# Mutating a nanobody against the protease Prp

The target was the ribosomal processing cysteine protease Prp, from the Terrabacteria group.

Target sequence: MIQIRIREVDGHFIGLHFSGHAGSDEPGRDLICAAISSIAFGTLNALETMKPQQKLSVEENEIDIEVLNPDQVTDTILRTAYIQCETVRDQNQEFIQIKKEKVK

Starting nanobody: QVQLAETGGGLVQPGGARTLSCAASESISGMVVTGWYRQAPGKPRELVAEIFPRGSTKYGDSLKGRFTISRDNAANTVNLQMNNLAPEDTALYYCNAKKLEPGSIYNYWGQGTQVTVSS

Predicted starting complex, target first:
């Protein structure tokens, strides 16, 4: 199962975390993992291009984004990623779990 | 599938400098992260530095300021400039590239290049 966690402070999205595997097919053929990975890396690249100097981590089974200086641009980028993840989850609910967490 | 070849290791005196270079068999601009790790005897492999496709960098906690990662797209290399080397920097240095495949992030590793800082 893919775990997607959104971290929120005072109505701003400040973090996005991806972990796990969908297990909908074998590695290399898992379309659900491919879709979520594309959203994750697209979001990473958008932040790197438009609002660099965020905290980024990429490991084999884990992607984490932490926004160090939240503003309207970073919030829009992360909220768009959240909506895209929900779009994939809505027809794949057994493979994807999305949680929004208030922090601080 | 992706082959990584490290060069530039060797014996260095304390306070010295050295540049490591990693050549890739595929375009490094197509990787989602490229970088350097190191492993000293009896210790786990640790992050030294990594560079993202748009130029953002990340360094290991104790290495900031002495080491600089850069990418040369024309040569298709990822380079690590190491300054003010000390005996604790003695390790096997590995090039790493993370590539997005459908459904997975694959790690590719080089064979490693030894850097030895003699006391």
């Amino acid at each position: 199962m893919i775990q997607i966690r959104i971290r929120e402070v005072d109505g701003h999205f400040i973090g996005l975390h991806f972990s796990g595997h969908a297990g909908s097919d074998e590695p290399g053929r898992d379309l659900i993992c491919a879709a979520i990975s594309s959203i994750a890396f697209g979001t990473l690249n958008a932040l790197e291009t438009m609002k660099p100097q965020q905290k980024l981590s990429v490991e084999e089974n884990e992607i984490d984004i932490e926004v160090l200086n939240p503003d309207q641009v970073t919030d829009t980028i992360l909220r768009t990623a959240y909506i895209q993840c929900e779009t994939v989850r809505d027809q794949n609910q057994e493979f994807i779990q999305i949680k929004k967490e208030k922090v601080k | 599938q992706v082959q990584l070849a490290e060069t530039g290791g060797g014996l260095v005196q304390p306070g010295g400098a050295r540049t490591l270079s990693c050549a890739a068999s595929e375009s490094i601009s197509g990787m989602v992260v490229t970088g350097w790790y190191r492993q000293a005897p009896g210790k786990p492999r640790e992050l030294v530095a990594e560079i993202f496709p748009r130029g953002s960098t990340k360094y290991g906690d104790s290495l900031k300021g002495r080491f600089t990662i850069s990418r040369d797209n024309a040569a298709n290399t990822v380079n690590l400039q190491m300054n003010n080397l000390a005996p604790e920097d003695t390790a096997l240095y590995y090039c790493n590239a993370k590539k997005l495949e459908p459904g997975s992030i694959y790690n590719y590793w080089g064979q490693g290049t030894q850097v030895t800082v003699s006391s």

Every structure and outcome described here was computed, not measured.

## 1. R54S

R54S, in the binder's CDR2, was predicted to be harmful relative to the starting design, the first reference. R54 had rested against target E48, hydrogen-bonded to it through the backbone, and also bonded to target T49. The serine variant could not be placed reliably. Serine was probably too short to cover this stretch of helix.

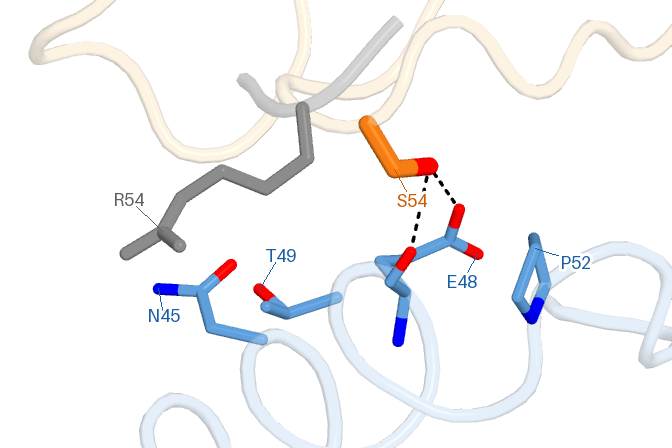
R54S, with the old side chain gray, the new one orange, and target N45, E48, T49 and P52 blue. Only one of the repeated predictions is pictured each time, with dashes for its possible hydrogen bonds; the text follows the consensus of the predictions, so the two can differ.

## 2. P53N and R54F

Together, P53N and R54F scored below the reference. Binder P53 had only grazed target N45 and E48, but proline may have helped shape CDR2, and phenylalanine cannot reproduce arginine's hydrogen bond to target T49. The binding geometry became uncertain, and neither mutation could be blamed alone.

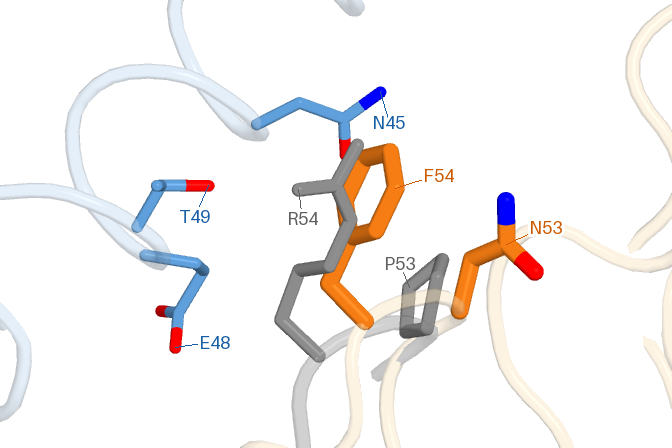
P53N and R54F beside target N45, E48 and T49.

## 3. S56N

The CDR2 mutation S56N was expected to reduce affinity. Serine had sat against target E48, hydrogen-bonding through both backbone and side chain. No dependable arrangement emerged with asparagine, whose longer amide may not meet the carboxylate as a short hydroxyl does.

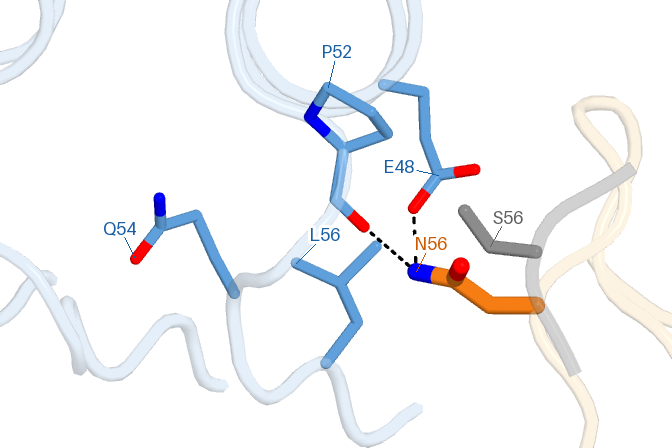
S56N with target E48, P52, Q54 and L56.

## 4. F52I

F52I scored below the reference. This CDR2 phenylalanine had covered a hydrophobic patch formed by target L44, L56 and V58. Isoleucine is also hydrophobic, yet its variant had no clear placement, suggesting that the ring's size and shape mattered.

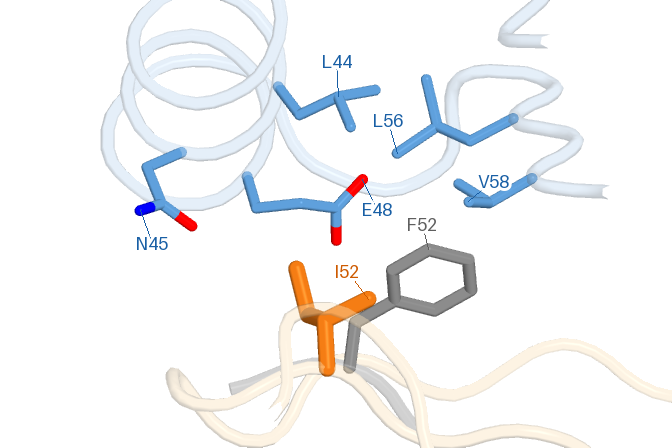
F52I among target L44, N45, E48, L56 and V58.

## 5. F52D

F52D was predicted to be harmful, leaving the starting design as the reference. The complex could not be modelled with confidence. Burying a short, charged aspartate where the ring had met target L44, L56 and V58 would probably be costly.

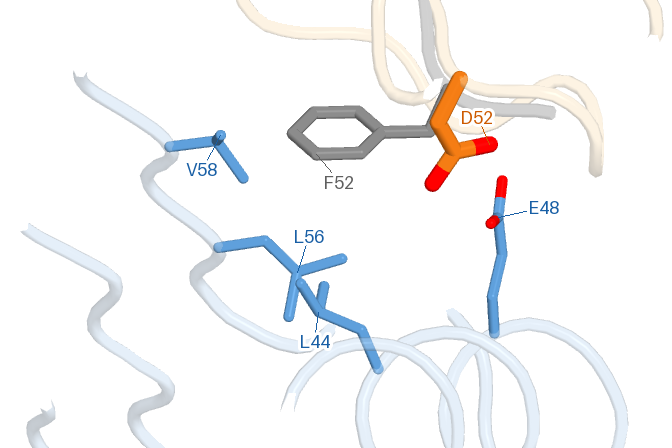
The F52D variant laid onto the reference pose, with target L44, E48, L56 and V58.

## 6. S104R and N107S

The CDR3 pair S104R and N107S was expected to enhance affinity and became the reference. Binder N107 had only brushed target E60, whereas S107 settled against it with backbone and side-chain hydrogen bonds. Binder S104 had skimmed target P27, and R104 found no stable partner. The contacts pointed toward the serine hydroxyl pairing with a carboxylate, but neither mutation was tested alone.

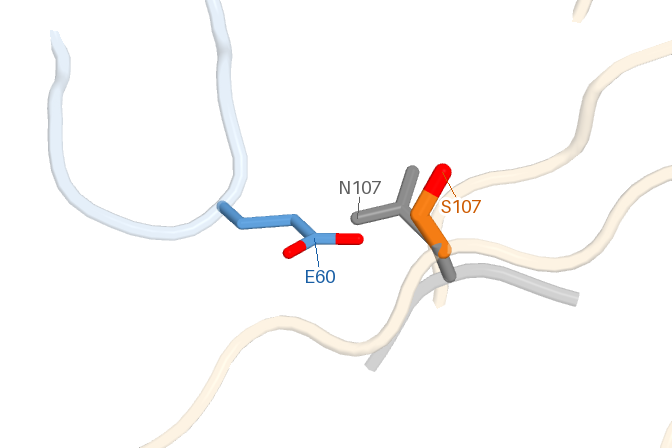
N107S next to target E60.

## 7. R54Y and I105V

Combining R54Y with I105V was predicted to be helpful, and both were carried forward. Tyrosine kept arginine's contacts with target N45 and E48, including the backbone hydrogen bond, but lost the bond to T49. In CDR3, V105 met target F41 and E60, where isoleucine had met E60 and I63.

Elsewhere, binder R104 reached target H21, and binder F52 lost target V58. Tyrosine plausibly preserved coverage of the helix, though the gain could not be assigned to either mutation.

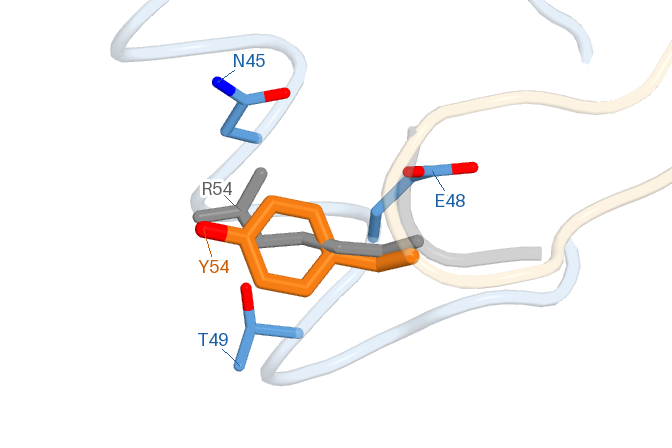
R54Y alongside target N45, E48 and T49.

## 8. L100T

With L100T in CDR3, the variant scored below the reference. Leucine had leaned on the ring of target F41, which threonine hardly reached. The shorter, more polar side chain probably gave up useful hydrophobic contact.

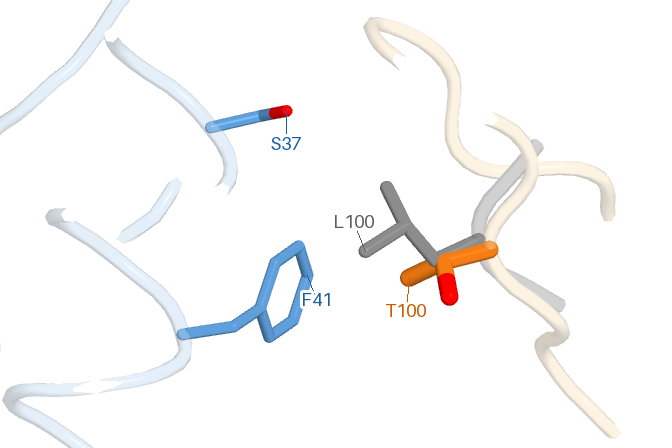
L100T near target S37 and F41.

## 9. S56R

S56R was expected to reduce affinity sharply. Serine's hydrogen bonds to target E48 gave way to an unresolved binding mode. Although arginine complements glutamate in charge, it was probably too long for a position already so close to E48.

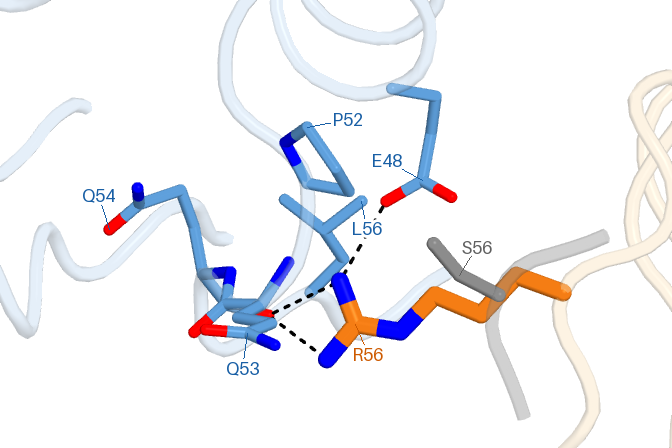
S56R with target E48, P52, Q53, Q54 and L56.

## 10. L100F

L100F was predicted to be harmful. Phenylalanine retained the contact with target F41 and added S37. Binder P102 also met target A34, and binder G103 formed a backbone hydrogen bond to target S37, while binder R104 lost target H21. These mostly added contacts did not explain the decline.

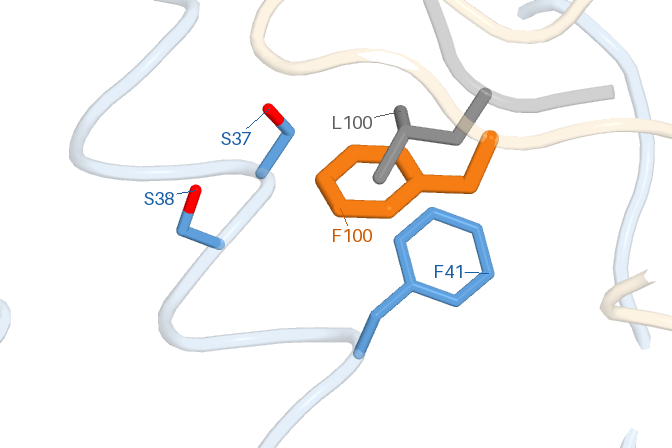
L100F beside target S37, S38 and F41.

## 11. S56T

S56T scored above the reference and was kept. Threonine preserved serine's hydrogen bonds and close fit with target E48 while also touching target L56, and binder F52 regained target V58. The likely advantage was that threonine keeps the hydroxyl and adds a methyl group suited to the neighbouring leucine.

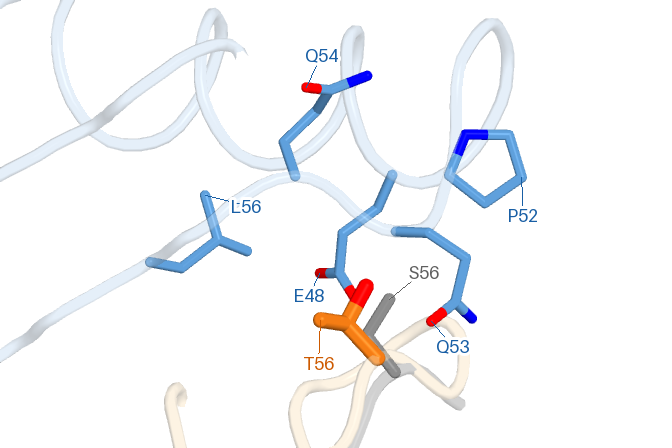
S56T among target E48, P52, Q53, Q54 and L56.

## 12. Y54V

Y54V was predicted to be very harmful. Tyrosine had stretched across target N45, E48 and T49, with a backbone hydrogen bond to E48, and the valine variant had no trustworthy placement. As with serine earlier, a short side chain seemed unable to span this helix surface.

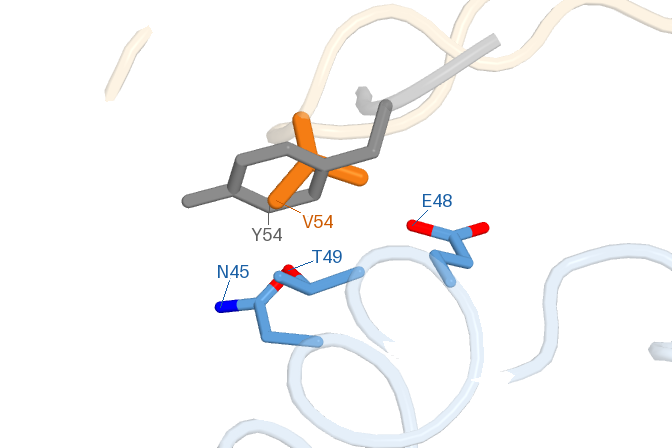
Y54V facing target N45, E48 and T49.

## 13. G103N and V105K

The variant carrying G103N and V105K in CDR3 scored far below the reference. Glycine had lightly touched target C33, A34 and S37, whereas asparagine contacted D30. Valine had nestled against target F41 and E60, but lysine merely grazed E60 despite its opposite charge.

Binder F52 also lost target L44, and binder Y54 lost target T49. Binder E50 no longer sat near the like-charged target E59, but that apparently did not compensate. Losing glycine's flexibility, valine's hydrophobic contact or both may have shifted the interface.

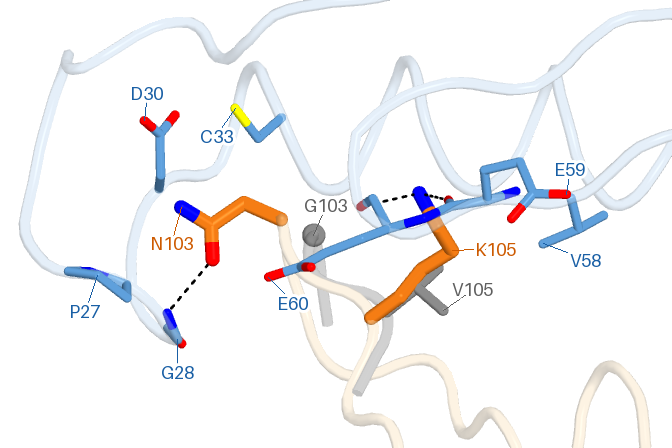
G103N and V105K with target residues including D30, C33, E59 and E60.

## 14. P53R

P53R was expected to enhance affinity, and this variant became the reference. Like proline, arginine made only glancing contact with target N45 and E48, so direct contacts did not explain the gain. Binder G55 lost its backbone hydrogen bond to target E48, while binder E50 was no longer close to target E59, which may have eased charge repulsion.

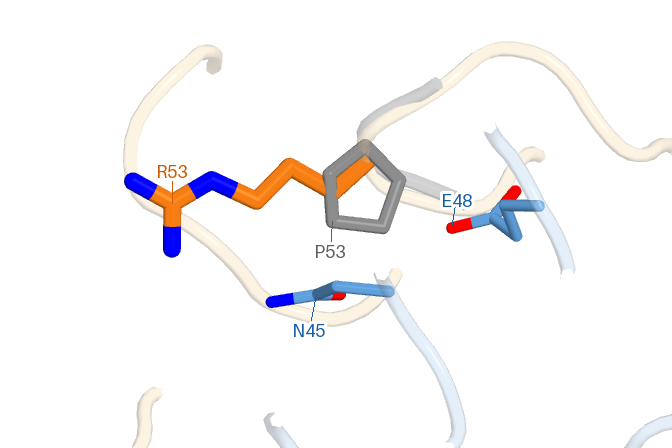
P53R near target N45 and E48.

## 15. L100Y

L100Y was predicted to be harmless but no improvement, so leucine stayed. Tyrosine kept target F41, rested against S37, and hydrogen-bonded to S37 and S38, including the S38 backbone. Binder P102 gained target A34, and binder R104 lost target P27. Given the phenylalanine result, the hydroxyl's bonds may have offset a cost of the larger ring.

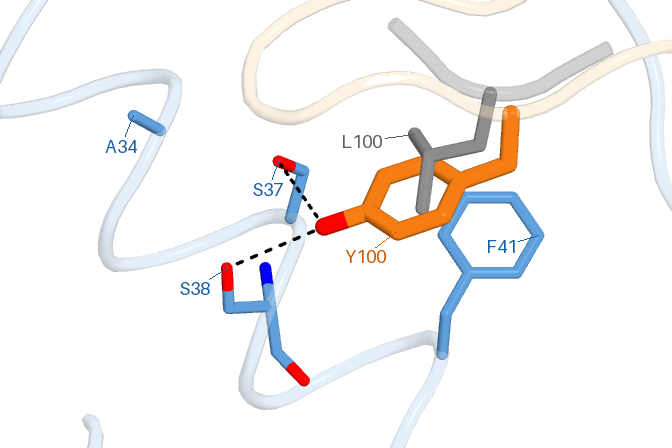
L100Y alongside target A34, S37, S38 and F41.

## 16. G55Y and T56E

G55Y with T56E scored below the reference and was not kept. Binder Y55 made a backbone hydrogen bond to target E48, which glycine had scarcely touched. Binder E56 kept its backbone bond to E48 and reached target P52 and the Q53 backbone, but lost threonine's side-chain bond to E48 and its contact with target L56. Adjacent carboxylates may have repelled each other, although the two mutations were not separated.

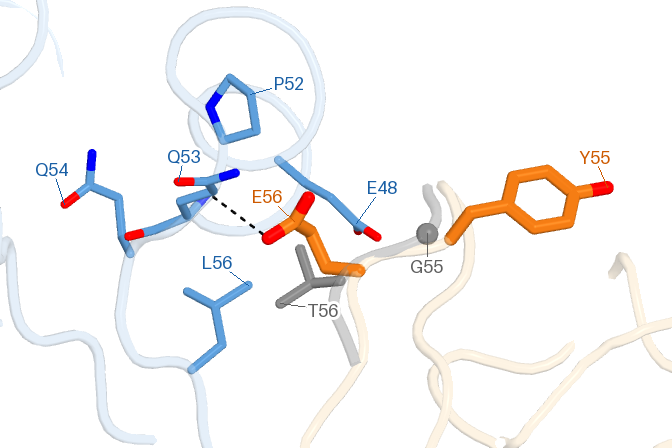
G55Y and T56E with target E48, P52, Q53, Q54 and L56.

## The final design and what the predictions favored

Variant 14 was the best overall, carrying P53R, R54Y, S56T, S104R, I105V and N107S. It scored far above the starting nanobody, and its interface was predicted with moderate confidence.

Final sequence: QVQLAETGGGLVQPGGARTLSCAASESISGMVVTGWYRQAPGKPRELVAEIFRYGTTKYGDSLKGRFTISRDNAANTVNLQMNNLAPEDTALYYCNAKKLEPGRVYSYWGQGTQVTVSS

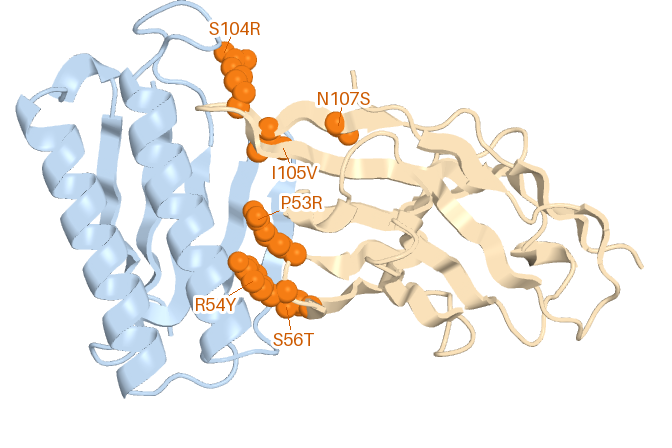
The final complex, with the target pale blue, the binder pale orange, and side chains that differ from the start as orange spheres.

In CDR2, the predictions favored an aromatic F52 over target L44, L56 and V58, and a long side chain with a polar end at binder position 54, such as tyrosine, along target N45, E48 and T49. At binder position 56 they preferred a small hydroxyl-bearing residue for target E48, with threonine also reaching target L56. Arginine was favored at binder position 53 despite little direct contact.

Target F41 and V58 were covered by the binder's hydrophobic V32 and V105, with binder L100 on F41 and binder K98 along target V58 and E59. Leucine and tyrosine did about equally well at position 100. Binder G103 and S107 supplied backbone hydrogen bonds to target S37 and E60, respectively, although positions 103, 104, 105 and 107 were only mutated in pairs.

In the binder, the predictions disfavored isoleucine or aspartate at 52, short side chains at 54, asparagine or arginine at 56, and threonine or phenylalanine at 100, along with the pairs P53N/R54F, G103N/V105K and G55Y/T56E. Neither extra contacts nor a complementary charge was enough to ensure better predicted binding.